Biochemist: Our target is a thermonuclease family protein from Synechococcus: MKRAPLLLVLALVGCGGQASALPSVTISSCYDGDTCRTTEGEKVRLACIDTPELRGRNADPLPAKAARDYLRSRVVGKTVLIRRVDTDRYGRTVGDLYLKPFESVGLDLVRSGHAAVLQRYAKQCPWAD

The starting minibinder is: MRLKNVREARREIRDFIRRYRDLFRRDPAALRRILRKLRRLDRRGDRQDAASSRLTMDIMFDLNGFVARNPDAYDEFLDLADRIFR

In silico complex, binder last:
Amino acid sequence: MKRAPLLLVLALVGCGGQASALPSVTISSCYDGDTCRTTEGEKVRLACIDTPELRGRNADPLPAKAARDYLRSRVVGKTVLIRRVDTDRYGRTVGDLYLKPFESVGLDLVRSGHAAVLQRYAKQCPWAD
Amino acid sequence: MRLKNVREARREIRDFIRRYRDLFRRDPAALRRILRKLRRLDRRGDRQDAASSRLTMDIMFDLNGFVARNPDAYDEFLDLADRIFR
Repeated sequence: MKRAPLLLVLALVGCGGQASALPSVTISSCYDGDTCRTTEGEKVRLACIDTPELRGRNADPLPAKAARDYLRSRVVGKTVLIRRVDTDRYGRTVGDLYLKPFESVGLDLVRSGHAAVLQRYAKQCPWAD
Repeated sequence: MRLKNVREARREIRDFIRRYRDLFRRDPAALRRILRKLRRLDRRGDRQDAASSRLTMDIMFDLNGFVARNPDAYDEFLDLADRIFR
């Protein structure tokens, strides 16, 4: 089995000397106002915020659609920076996305009136705490 | 995202803090945290390496967390970020 060399190879790749800003991802789609998928298939839930629900018992479709459409207009088709802060129980990456150096997508949604800060999780985002 | 020049970044960040010094009076712990990181960056000199970039980014995230509560400062903070990083 060649898996022990894989750990060593990963360590060597990790020494690749990147001058390290945040890693980037390209957003292929957004499902709602706080969840998107990358071109590599990663499902990203925006950290620290909540948006109105599109579906389910507590759905509020008009503001939920507005939040989704706003998020799509800002990020779909773009390469953005990601600060990954957690993985949730559903396998989604919980992350903060940035359009330009330090222009948080989550904060943009809050300032535009589409999202609210989730105080329980605010410490995950410098701009929310 | 790439740090353009660490010496210039330190200067620009200190100028920004000085310009908005009255806003930091409300949160002296945030200012102490930022200044501590700036002193760490000073000790690295002009090194243009990953560690200097990470520390500069950490300083900018601390600034972001502060100025997000002050809409007047936030646009100037984004301009600062554009001057510091590619």

How does it sit?

Structural biologist: Its third and fourth helices and both chain ends gather around the target's loop residue F102, with further contacts on the target's strand residue Y98 and helical L107 and R111. All structures and binding effects here are computed, not measured.

Biochemist: Call the best design so far the reference. The first trial swaps binder Y to V at position 74 and F to I at 85. The tyrosine touches target L107 and R111, the phenylalanine target F102. Is stronger binding predicted?

Structural biologist: No, it appears weaker. No reliable pose emerges, so lost aromatic packing is only a possible explanation.

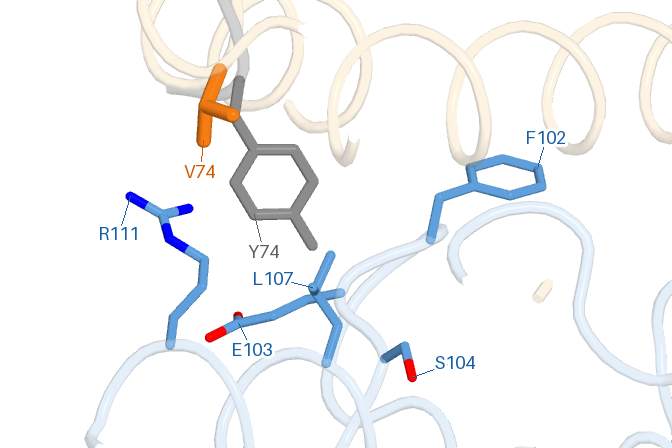
Y to V at position 74, overlaid on the earlier pose near target L107 and R111, with the old side chain gray, the new orange and target residues blue. Each close-up shows one of several predicted models, with close polar atoms joined by dashes; the text goes by what most predictions agree on, which may be fewer bonds.

Biochemist: Binder A50 grazes target Q18, and binder L78 rests against target E103. Does A to V at position 50, with L to F at 78, help it stick?

Structural biologist: No, predicted binding worsens. The pose is too uncertain to say why.

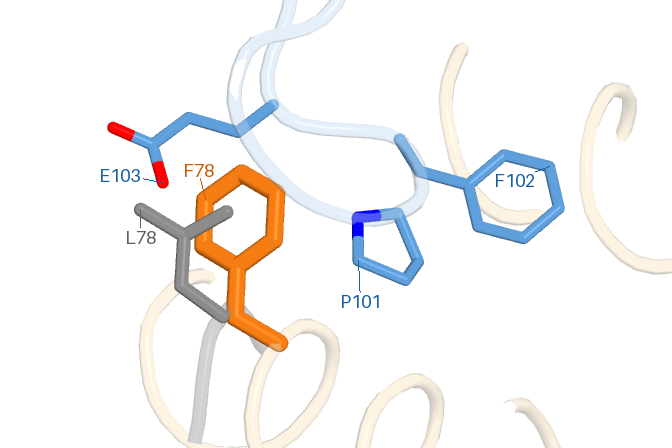
L to F at position 78, beside target P101, F102 and E103.

Biochemist: How would A to R at position 29 and M to T at 57 fare? Only the methionine has steady contacts, with target S20 and F102.

Structural biologist: Likely better than the reference, so both carry forward. Binder T57 meets target A21 and F102, binder M1 gains target L22, and the arginine makes no steady contact. A shorter side chain may let the target settle closer, though neither swap is isolated.

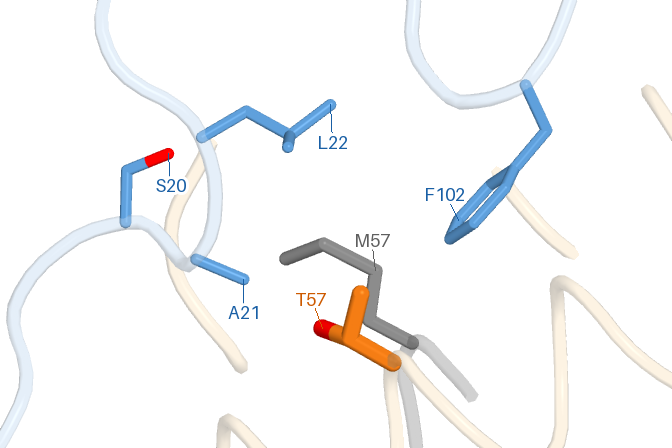
M to T at position 57, with target S20, A21, L22 and F102.

Biochemist: Is F to E at position 61 a downgrade? That third-helix ring lies against target L22, R83, Y98, F102 and P126.

Structural biologist: Yes, a predicted downgrade. Glutamate forms a salt bridge with target R83 but packs only against F102, and binder M1 loses target L22 and L81. The charge pair probably cannot replace broad hydrophobic coverage.

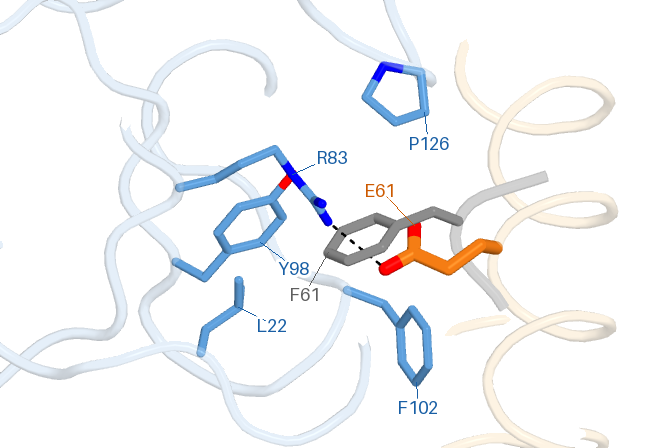
F to E at position 61, among target R83, Y98, F102 and P126.

Biochemist: Binder N64, in the third helix, hydrogen-bonds to target F102's backbone. Is N to L at position 64 predicted to bind more strongly?

Structural biologist: Yes, far more strongly, and it becomes the reference. Leucine settles against target W127, suggesting that nonpolar packing is worth more here than the hydrogen bond.

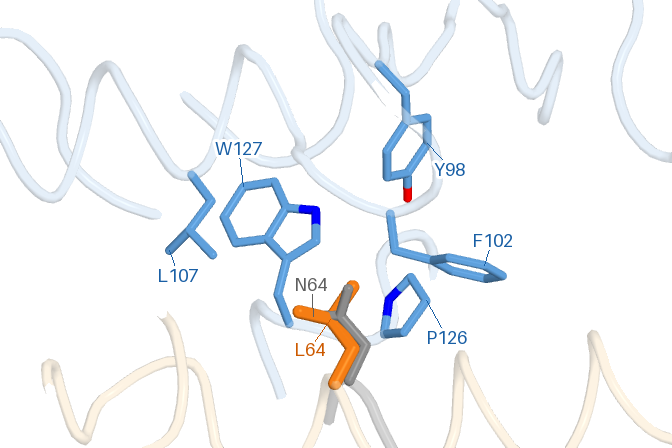
N to L at position 64, near target F102 and W127.

Biochemist: Do A to T at position 68 and D to R at 82 improve the grip? The alanine touches target L107 and W127, and the aspartate pairs with target K100.

Structural biologist: No, modelled binding stays roughly level, and neither is kept. Threonine retains target W127 and adds a backbone hydrogen bond to R111, while arginine only skims target K100 and E103. Gains and losses may cancel.

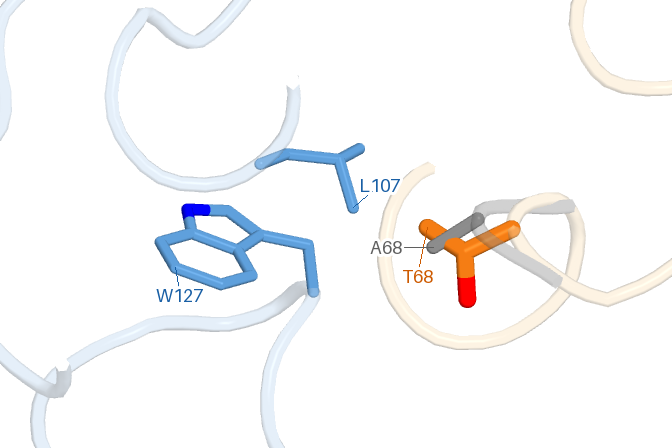
A to T at position 68, beside target L107 and W127.

Biochemist: Suppose the first helix carries D to R at position 15 and F to L at 24, where neither original residue steadily touches the target. How would that compare?

Structural biologist: Better, by prediction, and both join the reference. Neither new residue has a steady contact, and binder D82 loses its salt bridge to target K100, so the contacts don't explain the gain.

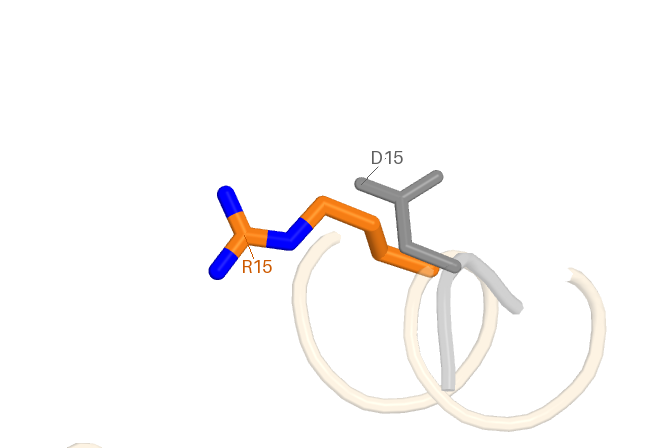
D to R at position 15, with no target residue close enough to draw.

Biochemist: Binder L64 touches target W127, and binder R69 brushes target A128 and D129. Is L to W at position 64, with R to Y at 69, a step down?

Structural biologist: Yes, a large predicted one. Tryptophan spreads across target Y98, F102, S104, L107, P126 and W127, and tyrosine meets target L107 and W127's backbone. But binder M1 loses target A21, L22 and L81, so the bulk may disturb the fit elsewhere.

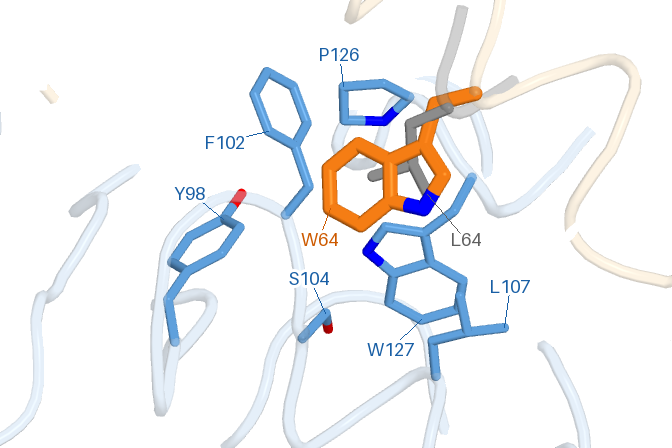
L to W at position 64, among target Y98, F102, L107 and W127.

Biochemist: Take M to Q at position 1 and D to R at 82. The methionine makes backbone hydrogen bonds with target A21 and L22 and packs against L22, L81, P101 and F102; the aspartate grazes target K100 and P101. Is tighter binding expected?

Structural biologist: No, it appears weaker. Glutamine keeps only target P101, and arginine puts positive charge near target K100. Lost packing and repulsion could both contribute.

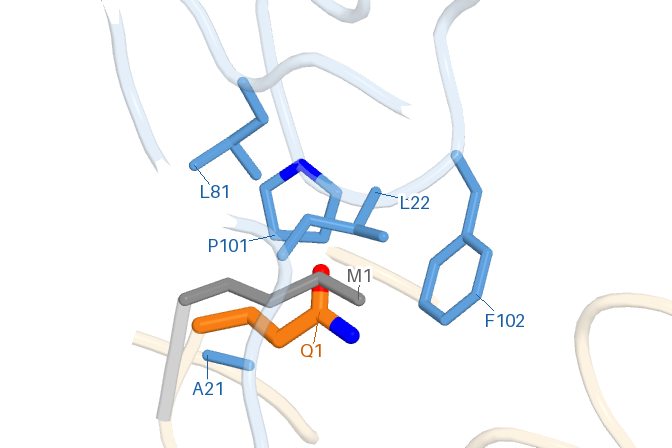
M to Q at position 1, with target L22, L81, P101 and F102.

Biochemist: Does R to I at position 2, with G to D at 65, help? The arginine lightly touches target Q18, the glycine target P126 and W127.

Structural biologist: No, predicted binding is much worse. Isoleucine has no steady partner, and aspartate presses on target P126. A charge against that nonpolar ring may be costly, though either swap could be responsible.

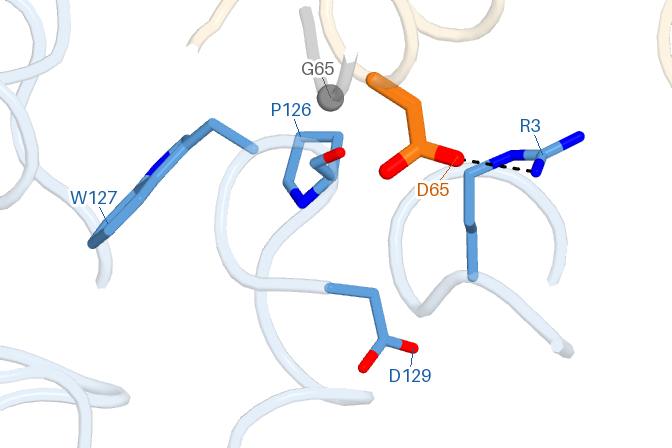
G to D at position 65, near target P126, W127 and D129.

Biochemist: Binder L3 lacks steady contacts, while binder L78 leans on target E103. How would L to T at position 3 and L to H at 78 fare?

Structural biologist: Likely worse than the reference. Threonine stays unengaged and histidine still meets target E103, but binder F61 loses target R83. Histidine may be too polar for this spot.

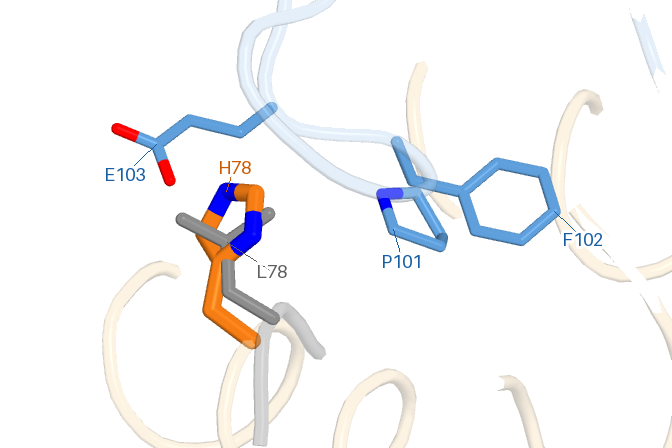
L to H at position 78, beside target F102 and E103.

Biochemist: Is S to G at position 53, with Y to V at 74, a downgrade? The serine skims target A19, and the tyrosine spans target L107 and R111.

Structural biologist: Yes, as modelled. Valine reaches only target R111, and glycine has no steady contact. Shorter reach or a glycine-loosened helix might explain it.

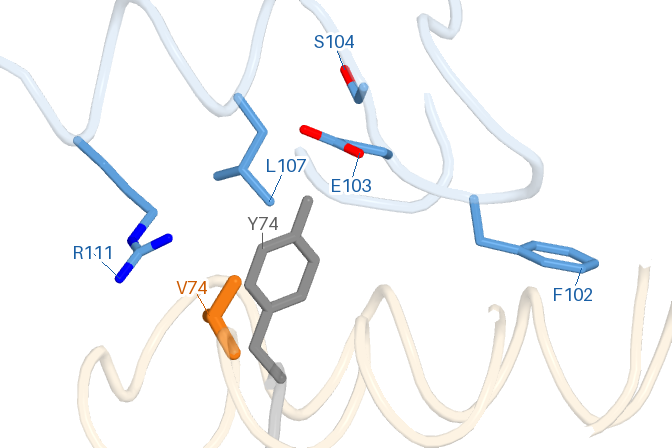
Y to V at position 74, facing target L107 and R111.

Biochemist: Is L to N at position 78 alone, at that fourth-helix contact with target E103, predicted to strengthen binding?

Structural biologist: No, it appears far weaker. Asparagine hardly reaches target F102 and E103, and binder M1, F61 and F85 each lose some contact. Leucine's nonpolar bulk probably steadies the wider interface.

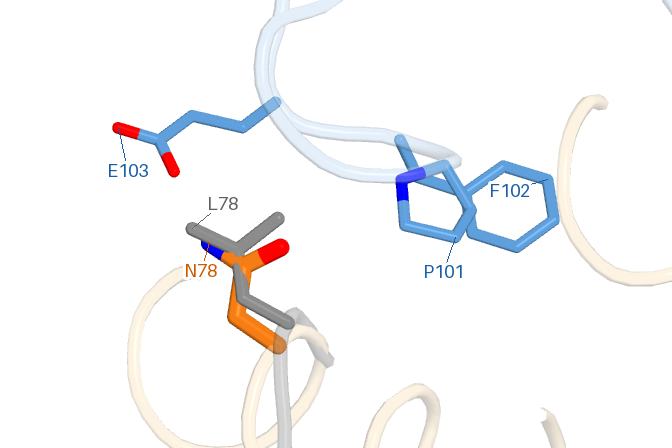
L to N at position 78, with target P101, F102 and E103.

Biochemist: Binder F85, near the chain's end, covers target P101 and F102. Does F to Y at position 85 make it stick better?

Structural biologist: No, computed binding is about the same, and the reference stands. Tyrosine covers the same residues, so either ring seems to serve.

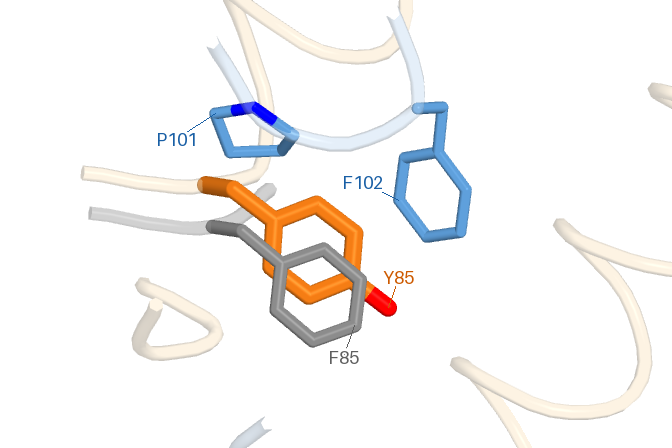
F to Y at position 85, beside target P101 and F102.

Biochemist: How would Q to E at position 48 and S to A at 53 do? The glutamine brushes target G17 and Q18, the serine target A19.

Structural biologist: Likely on par with the reference, which stays. Neither replacement holds a contact, suggesting those peripheral touches matter little.

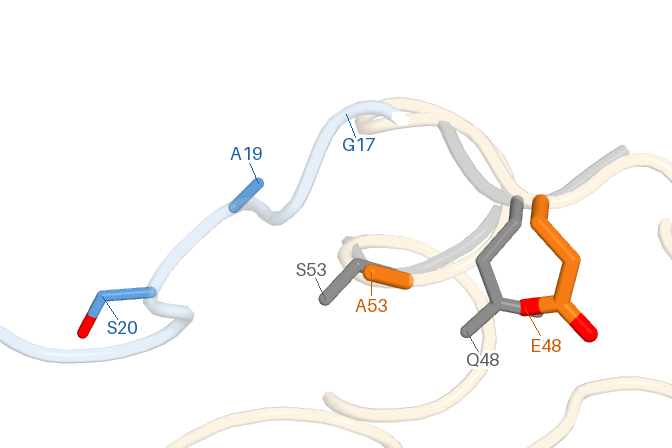
S to A at position 53 and Q to E at 48, near target G17, A19 and S20.

Biochemist: Neither binder L3 nor R54 now steadily touches the target. Is L to E at position 3, with R to D at 54, a step backward?

Structural biologist: Yes, in the prediction. Aspartate hydrogen-bonds to target S20 and glutamate finds no partner, while binder M1 loses its bond to target A21 and binder F61 loses target R83. The added negative charge may unsettle that edge.

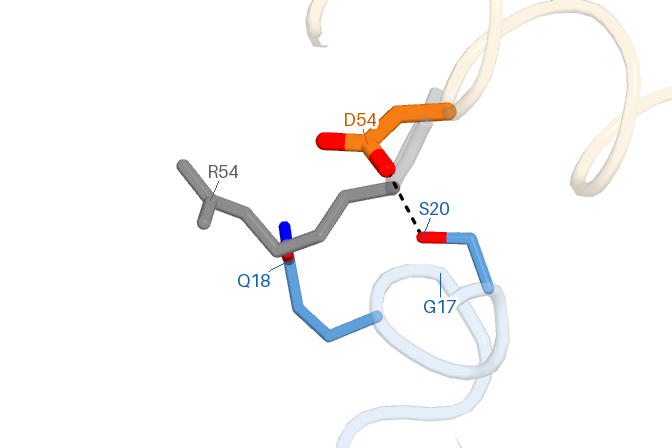
R to D at position 54, near target G17, Q18 and S20.

Biochemist: Is stronger binding predicted for M to S at position 1 and A to L at 81? Both original residues touch target P101 and F102, and the methionine also holds target A21, L22 and L81.

Structural biologist: No, it appears much weaker, and the pose moves. Serine merely grazes target P101, while leucine meets target F102 and E103. A lost anchor, crowding or both may be responsible.

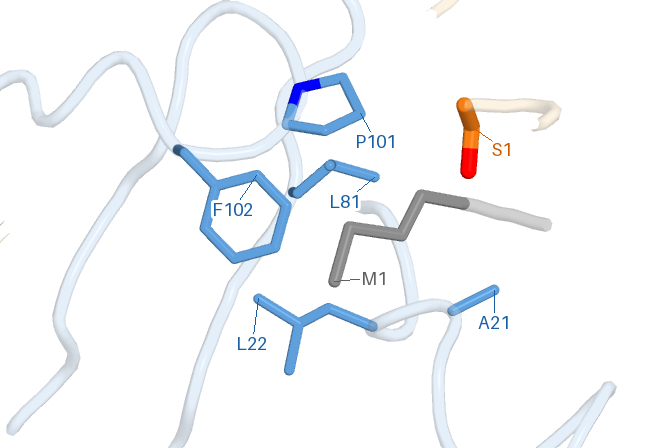
M to S at position 1, with target A21, L22, L81 and P101.

Biochemist: Binder D49 skims target G16 through Q18, and binder Y74 rests on target L107 and R111. Do D to I at position 49 and Y to F at 74 improve binding?

Structural biologist: No, predicted binding declines. Phenylalanine keeps both partners, and isoleucine has none. The hydroxyl or the loop aspartate may matter, but the contacts don't settle it.

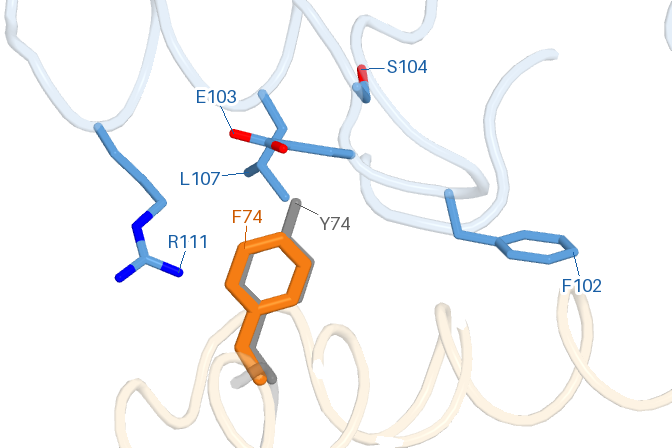
Y to F at position 74, beside target L107 and R111.

Biochemist: How would M to W at position 60 and R to V at 69 compare? The methionine lies on target F102, and the arginine brushes target A128 and D129.

Structural biologist: Likely worse. Tryptophan keeps target F102, valine has no steady contact, and binder M1 loses its bond to target A21. The larger ring may nudge the fit.

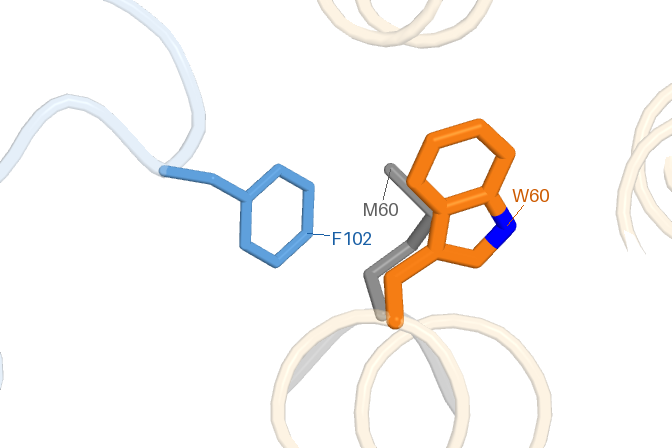
M to W at position 60, beside target F102.

Biochemist: Which design is best overall?

Structural biologist: The one with D to R at position 15, F to L at 24, A to R at 29, M to T at 57 and N to L at 64. It has a confidently modelled interface and is predicted to bind far better than the start: MRLKNVREARREIRRFIRRYRDLLRRDPRALRRILRKLRRLDRRGDRQDAASSRLTTDIMFDLLGFVARNPDAYDEFLDLADRIFR

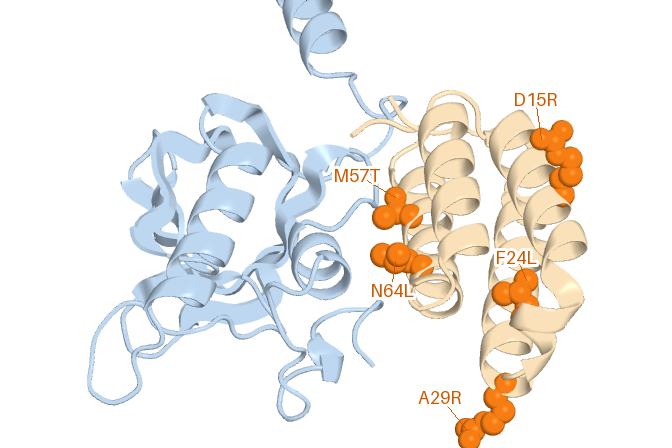
The final complex, with the target pale blue, the binder pale orange and side chains that differ from the start as orange spheres.

Biochemist: What does this target want from a binder?

Structural biologist: The predictions favor a largely nonpolar cradle for target F102, built from binder M1, T57, M60, F61, F77, A81 and F85. Single swaps give the clearest guidance on the binder: phenylalanine at 61, leucine at 64 against target W127, leucine at 78 against target E103, and phenylalanine or tyrosine at 85. Paired swaps suggest, less firmly, keeping binder M1, G65 and Y74 and avoiding extra bulk at 60, 64 and 81. Above all, the predictions disfavor polar or charged side chains at the main packing positions, even when they offer a hydrogen bond or salt bridge.